The target was a DUF1798 family protein: MLQQCIESLMNDIIRIEHYFKASKDGQQFNFVMDIQPFTEKVDKHLSMLENYKVQVISLPLMNEKKYQLMIAHIKDLSVSCFFSKTSKKVFIDQFKAVKHELHYLNRMINT

The starting binder was this nanobody, numbered sequentially along its chain: QVQLQESGGGLVQPGGSLRLSCAASGTAFRLYLLGWYRQAPGKERELVASILGDGDTNYAESVEGRFTISRDNVKNTLYLQMNSLKPEDTAMYYCRDFTHRSWGQGTQVTVSS

Modelled complex:
């Protein structure tokens, strides 16, 4: 259901923020043990959301371009959060945009 | 979007060497995690090697010690040096930008006597 897809992605961005803070604090992550399993989980949640794309882009403040950009930002964040080299400014800008859009979707499906 | 173009494939005898290249363009993306995958006829695509933005590398067991992944950040190019090639290395080899889930077109490597 669409509600579950949105909740899964909201949980994913919480984990993304946690990983970003950990990477800035010097934690190193392994591709096979850490990065790949997480990105596969995020990609599964994004593929489930795709089943509801028509419903999502029909919302008043959504459209095809915003939808695709949100997906692209989530994909980028799901990898970039693991690296201390990631620009804090760029990461936070993308993260806030995704968070805002997911909260909008969550609000709209609960009304 | 990142655009990826592989080159350097070909026919080689067992025990031979090849060097694959992958030119990355499209510029707005951070190339934090790049890799090489391969797909033999009738098999699933598998990870061969990966390299992080800090240079840390990872290899499939089947190629460890024989293949070396590297990157040139000036040329925005990813490399795979393949030594001691075996017939079972025969496959289409694909470059991947893992951050944006982008694939190259592939380059064929055939190891045959």

All structures were computed, and every change in binding reflects how a model judged the predicted interface, not a measurement.

## Mutant 1: R101→L

In the binder's CDR3, R101 formed a salt bridge with target D43, packed against K75, and hydrogen bonded to S78 and the K75 backbone. Substituting leucine was predicted to impair binding severely, so the starting design remained the parent sequence. The mutant could not be placed reliably on the target, probably because leucine supplies neither the charge nor the hydrogen bond donors for this polar site.

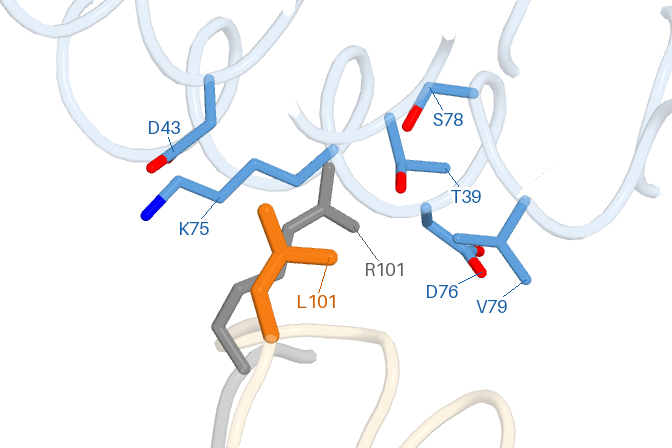
R101→L near target D43, K75 and S78, with the old side chain in gray, the new one in orange and target residues in blue. The close-ups each come from a single predicted structure, whose polar contacts are dashed; some don't hold up in repeat predictions, and the text doesn't count them.

## Mutant 2: N58→Y

N58, in CDR2, only grazed target F31 and V32. Predicted affinity was essentially unchanged with tyrosine, and the parent sequence was kept. The ring packed against both residues, but this extra contact apparently added little.

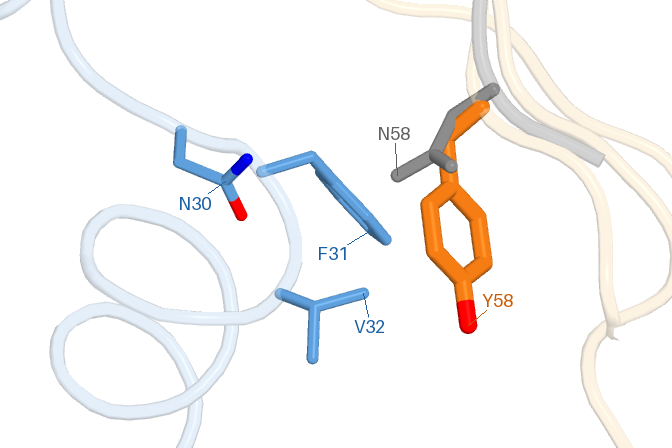
N58→Y beside target N30, F31 and V32.

## Mutant 3: L33→G

The CDR1 residue L33 rested against target F31 and V79. Removing its side chain was predicted to be tolerated, without benefit, so leucine stayed. Glycine made no consistent contact, but binder L52 now reached target F31, which may have compensated.

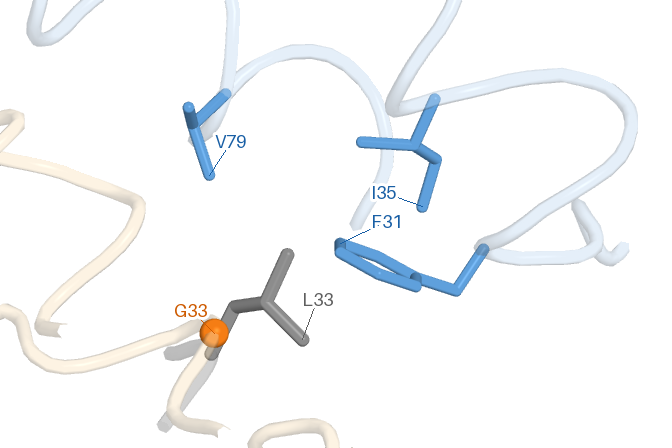
L33→G near target F31, I35 and V79.

## Mutant 4: T99→N

T99, in CDR3, packed against target D76. Asparagine was predicted to improve binding, and this mutant became the parent sequence. N99 made a backbone-to-backbone hydrogen bond and a further hydrogen bond with target D76, and also packed against V79. These gains seemingly outweighed the loss of binder Y32's contacts with target S80 and F83.

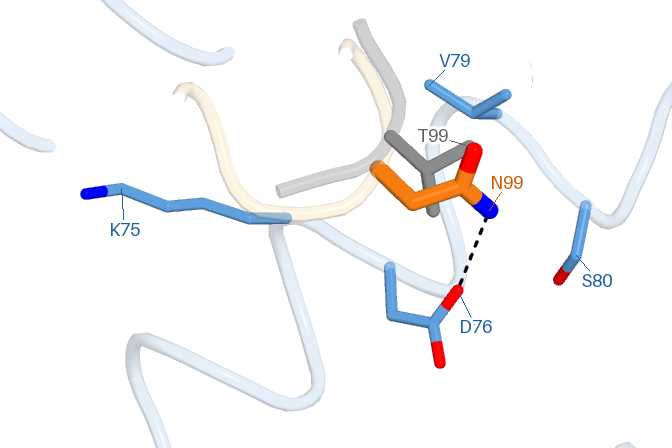
T99→N with target D76 and V79 among its neighbors.

## Mutant 5: L33→M

In the new parent sequence, binder L33 touched target F31, V79 and F83. Methionine was predicted to be neutral and was not adopted. It kept all three contacts and added target I35, while binder D54 met target F83. A flexible hydrophobic chain appeared to suit this patch about as well as leucine.

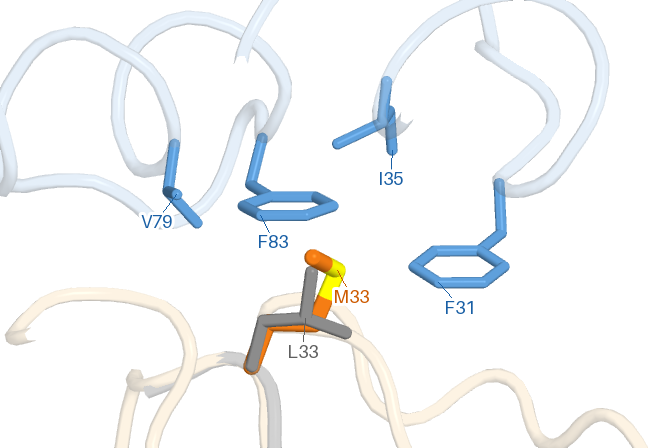
L33→M among target F31, I35, V79 and F83.

## Mutant 6: R101→K

Lysine replaced the binder arginine that linked target D43, K75 and S78. Predicted affinity decreased sharply, and R101 was retained. As with leucine, no dependable binding pose emerged. Positive charge alone therefore seemed insufficient: arginine's longer reach and flat guanidinium group probably let it satisfy several partners at once.

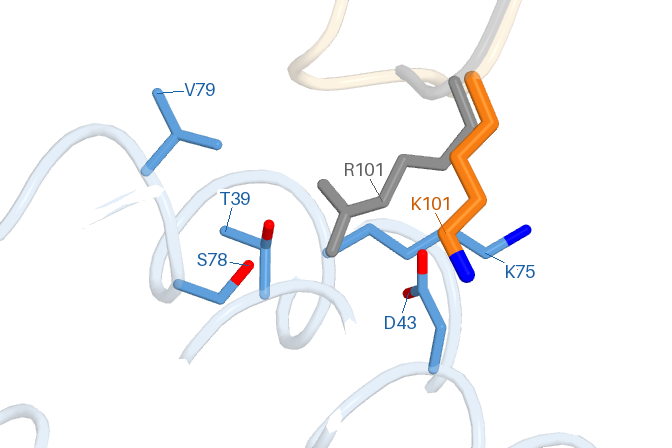
R101→K, overlaid on the earlier design's pose, near target D43, K75 and S78.

## Mutant 7: L33→F

This substitution put an aromatic ring where binder L33 met target F31, V79 and F83. It was predicted to be deleterious, leaving the parent sequence in place. Phenylalanine touched the same residues as methionine had, including target I35, so the contacts did not explain the difference. A rigid, bulky ring may have been harder to accommodate.

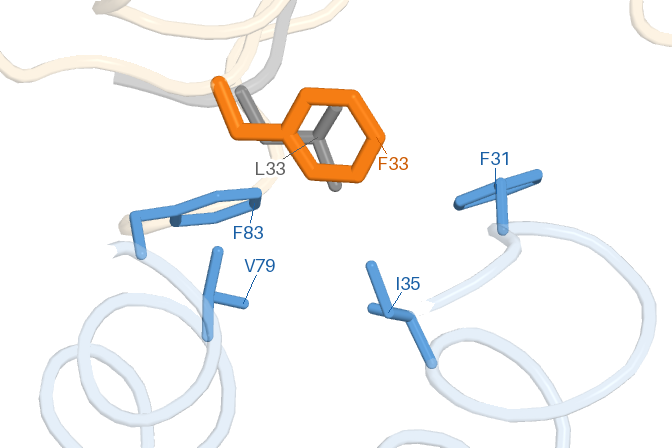
L33→F among target F31, I35, V79 and F83.

## Mutant 8: D54→N

At this stage, D54 in CDR2 had no persistent contact with the target. Its amide counterpart left predicted affinity about the same and was not carried forward. N54 hydrogen bonded to target Q28, and binder Y32 regained target F83. An exposed hydrogen bond competes with water, which might explain the lack of benefit.

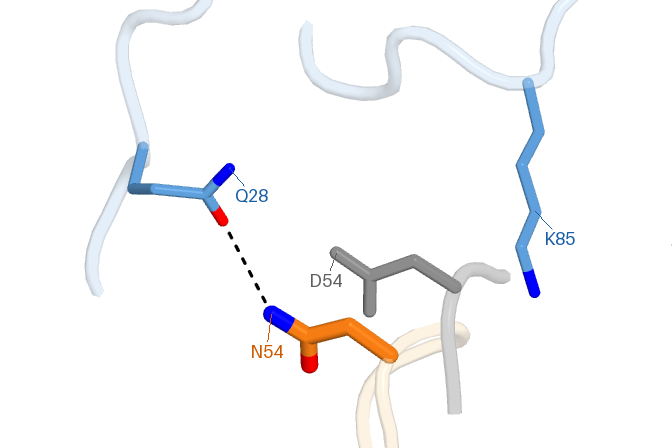
D54→N near target Q28 and K85.

## Mutant 9: L52→S

L52, also in CDR2, lay against target F83. The smaller, polar serine was predicted to be advantageous and joined N99 in the parent sequence. S52 still touched target F83, and binder D54 began to pack against target K85. Trimming the side chain may have let CDR2 settle closer to this target loop.

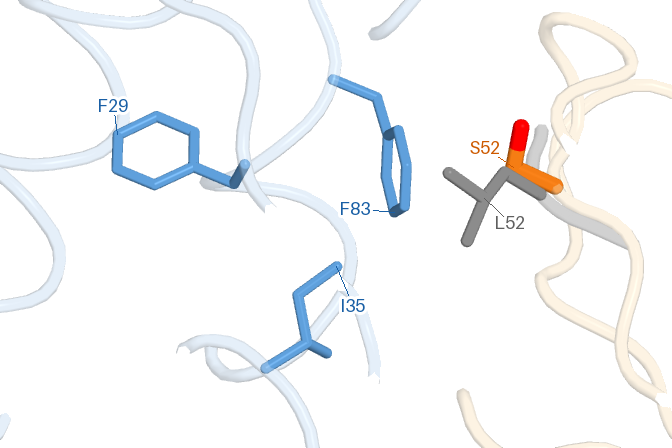
L52→S near target F29, I35 and F83.

## Mutant 10: L31→P

The binder's L31, in CDR1, packed against target K85. With proline, predicted affinity increased, and the substitution was carried forward. P31 preserved that contact, while binder D54 traded its packing against target K85 for packing against F83 and hydrogen bonds to S84, including its backbone. Proline restricts backbone motion, so it may have acted indirectly, shaping CDR1 in a way that positioned the adjacent CDR2.

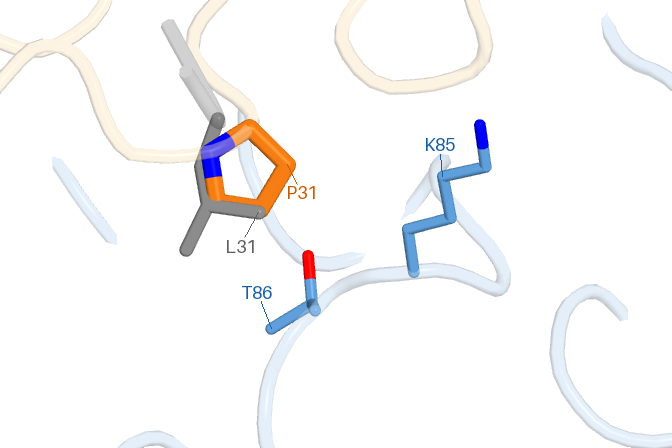
L31→P beside target K85 and T86.

## Mutant 11: G53→L

G53, in CDR2, made only glancing contact with target F83 and K85. Leucine was predicted to be highly damaging, so glycine stayed. L53 found no steady partner. Binder P31 lost target K85, and binder D54 lost target F83 and its hydrogen bond to the S84 backbone. New contacts, from binder Y32 to target F83 and binder D54 to target K85, did not compensate. The turn may have needed glycine's small size or backbone freedom.

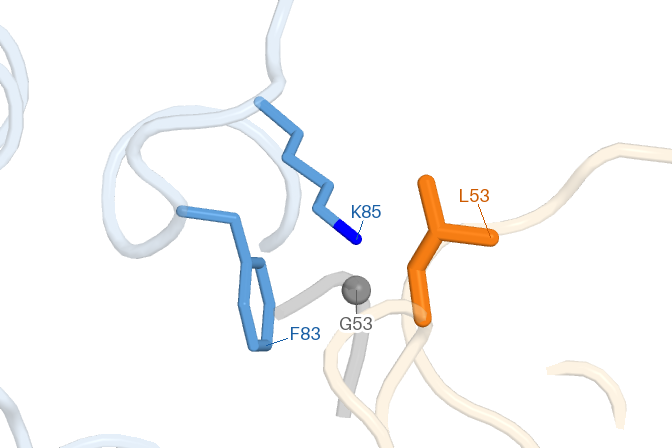
G53→L near target F83 and K85.

## Mutant 12: Y32→L

By now, Y32 in CDR1 merely brushed target D76 and F83. The change to leucine was predicted to be beneficial, giving a new parent sequence. L32 itself hardly touched target F83, but binder S50 and N58 gained packing against target F31, while binder N99 lost its packing against target D76. The benefit was probably indirect, with removal of the large ring allowing a better overall fit.

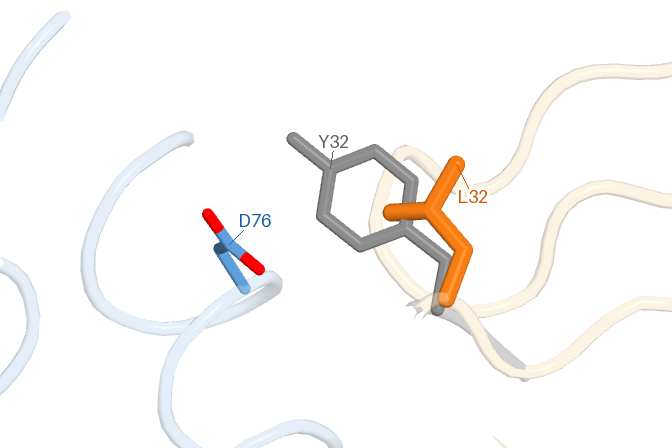
Y32→L near target D76.

## Mutant 13: L33→I

Binder L33, still against target F31, V79 and F83, was exchanged for its isomer. This was predicted to impair binding greatly, and leucine was kept. I33 retained those contacts and added target I35, while binder N58 gained contacts with target N30 and V32, and binder F98 with target Q36. However, the salt bridge from binder R30 to target D76 disappeared, as did the packing of binder P31 and D54 against target K85 and F83, respectively. Branching next to the backbone may have shifted the binder's seating.

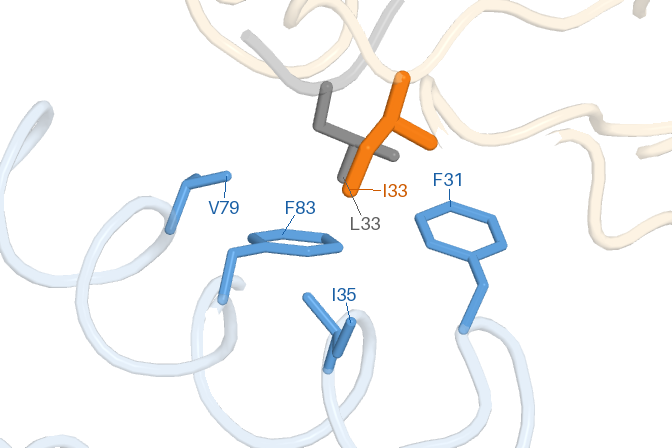
L33→I among target F31, I35, V79 and F83.

## Mutant 14: G53→L with L32 present

This substitution was revisited in the parent sequence carrying L32, where binder G53 still skimmed target F83 and K85. Predicted affinity again decreased steeply, and the mutant was discarded. L53 had no lasting contact. Binder L32 gained target S80 and F83, and binder D54 moved from target F83 to K85, but binder P31 lost target K85 and the salt bridge from binder R30 to target D76 broke. A similar result in two backgrounds suggested a local need for glycine.

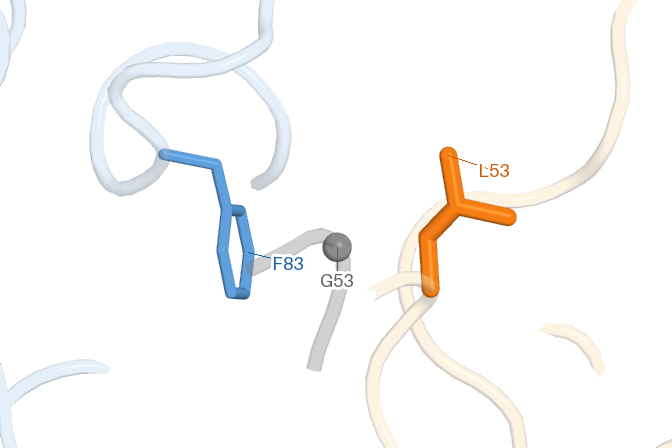
G53→L beside target F83.

## Mutant 15: D54→S

Binder D54 now packed against target F83 and S84, and hydrogen bonded to S84 and the backbones of S84 and K85. Serine was predicted to be deleterious and was not adopted. S54 only packed against target K85; its short hydroxyl side chain presumably could not reproduce the carboxylate's network. Asparagine's neutral result had come before this network formed.

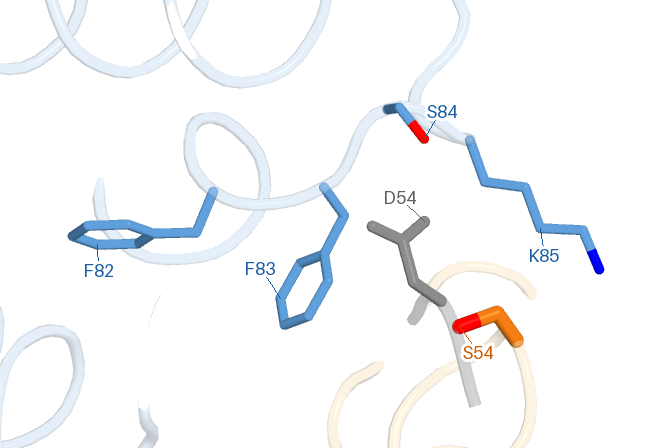
D54→S beside target F83, S84 and K85.

## Mutant 16: L33→R

Arginine introduced a charge where binder L33 contacted target F31, V79 and F83. A large decrease in affinity was predicted, and the parent sequence stood. The model found no convincing arrangement for the complex, plausibly because burying a charge against these hydrophobic residues is costly.

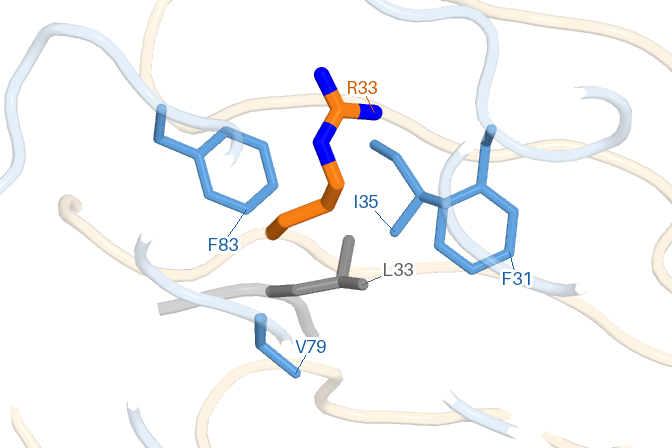
L33→R near target F31, I35, V79 and F83.

## Mutant 17: D54→T

Threonine replaced the binder aspartate that hydrogen bonded to target S84 and K85. It was predicted to impair binding, so D54 remained. Like serine, T54 only packed against target K85, and binder S50 also lost target F31. A short hydroxyl side chain again seemed a poor replacement for the carboxylate.

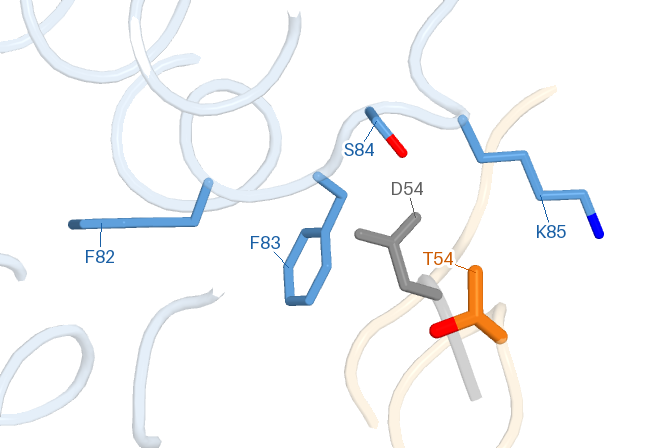
D54→T beside target F83, S84 and K85.

## What the predictions favored

The best design was mutant 12, which combined L31→P, Y32→L, L52→S and T99→N. It had a confidently modelled interface and was predicted to bind far better than the starting design.

Its sequence was: QVQLQESGGGLVQPGGSLRLSCAASGTAFRPLLLGWYRQAPGKERELVASISGDGDTNYAESVEGRFTISRDNVKNTLYLQMNSLKPEDTAMYYCRDFNHRSWGQGTQVTVSS

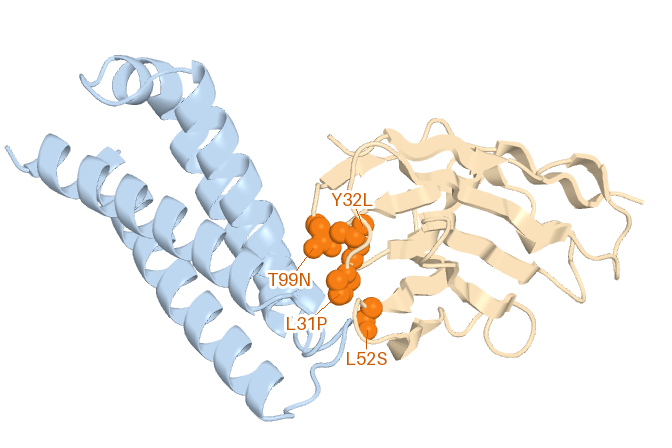
The whole final complex, with the target in pale blue, the binder in pale orange and side chains that differ from the start as orange spheres.

The predictions favored polar anchors around a hydrophobic patch. On the target's helices, D43, K75 and S78 called for arginine at binder position 101, where both leucine and lysine were predicted to be very damaging. Target D76 was held by hydrogen bonds from binder N99 and a salt bridge from binder R30, although R30 was never varied. The target loop at F83 to K85 favored binder D54 over serine or threonine, supported by P31, a small S52 and G53.

In the hydrophobic patch, target F31 was surrounded by binder L33, L47, S50, N58 and F98, with L33 also reaching target V79 and F83. Leucine suited position 33, and methionine and even glycine were tolerated in earlier backgrounds, but phenylalanine and especially isoleucine and arginine were disfavored. Added bulk was best avoided at binder position 53 and gained nothing at 58, while smaller side chains at 32 and 52 were predicted to improve binding, probably by letting the surrounding contacts form.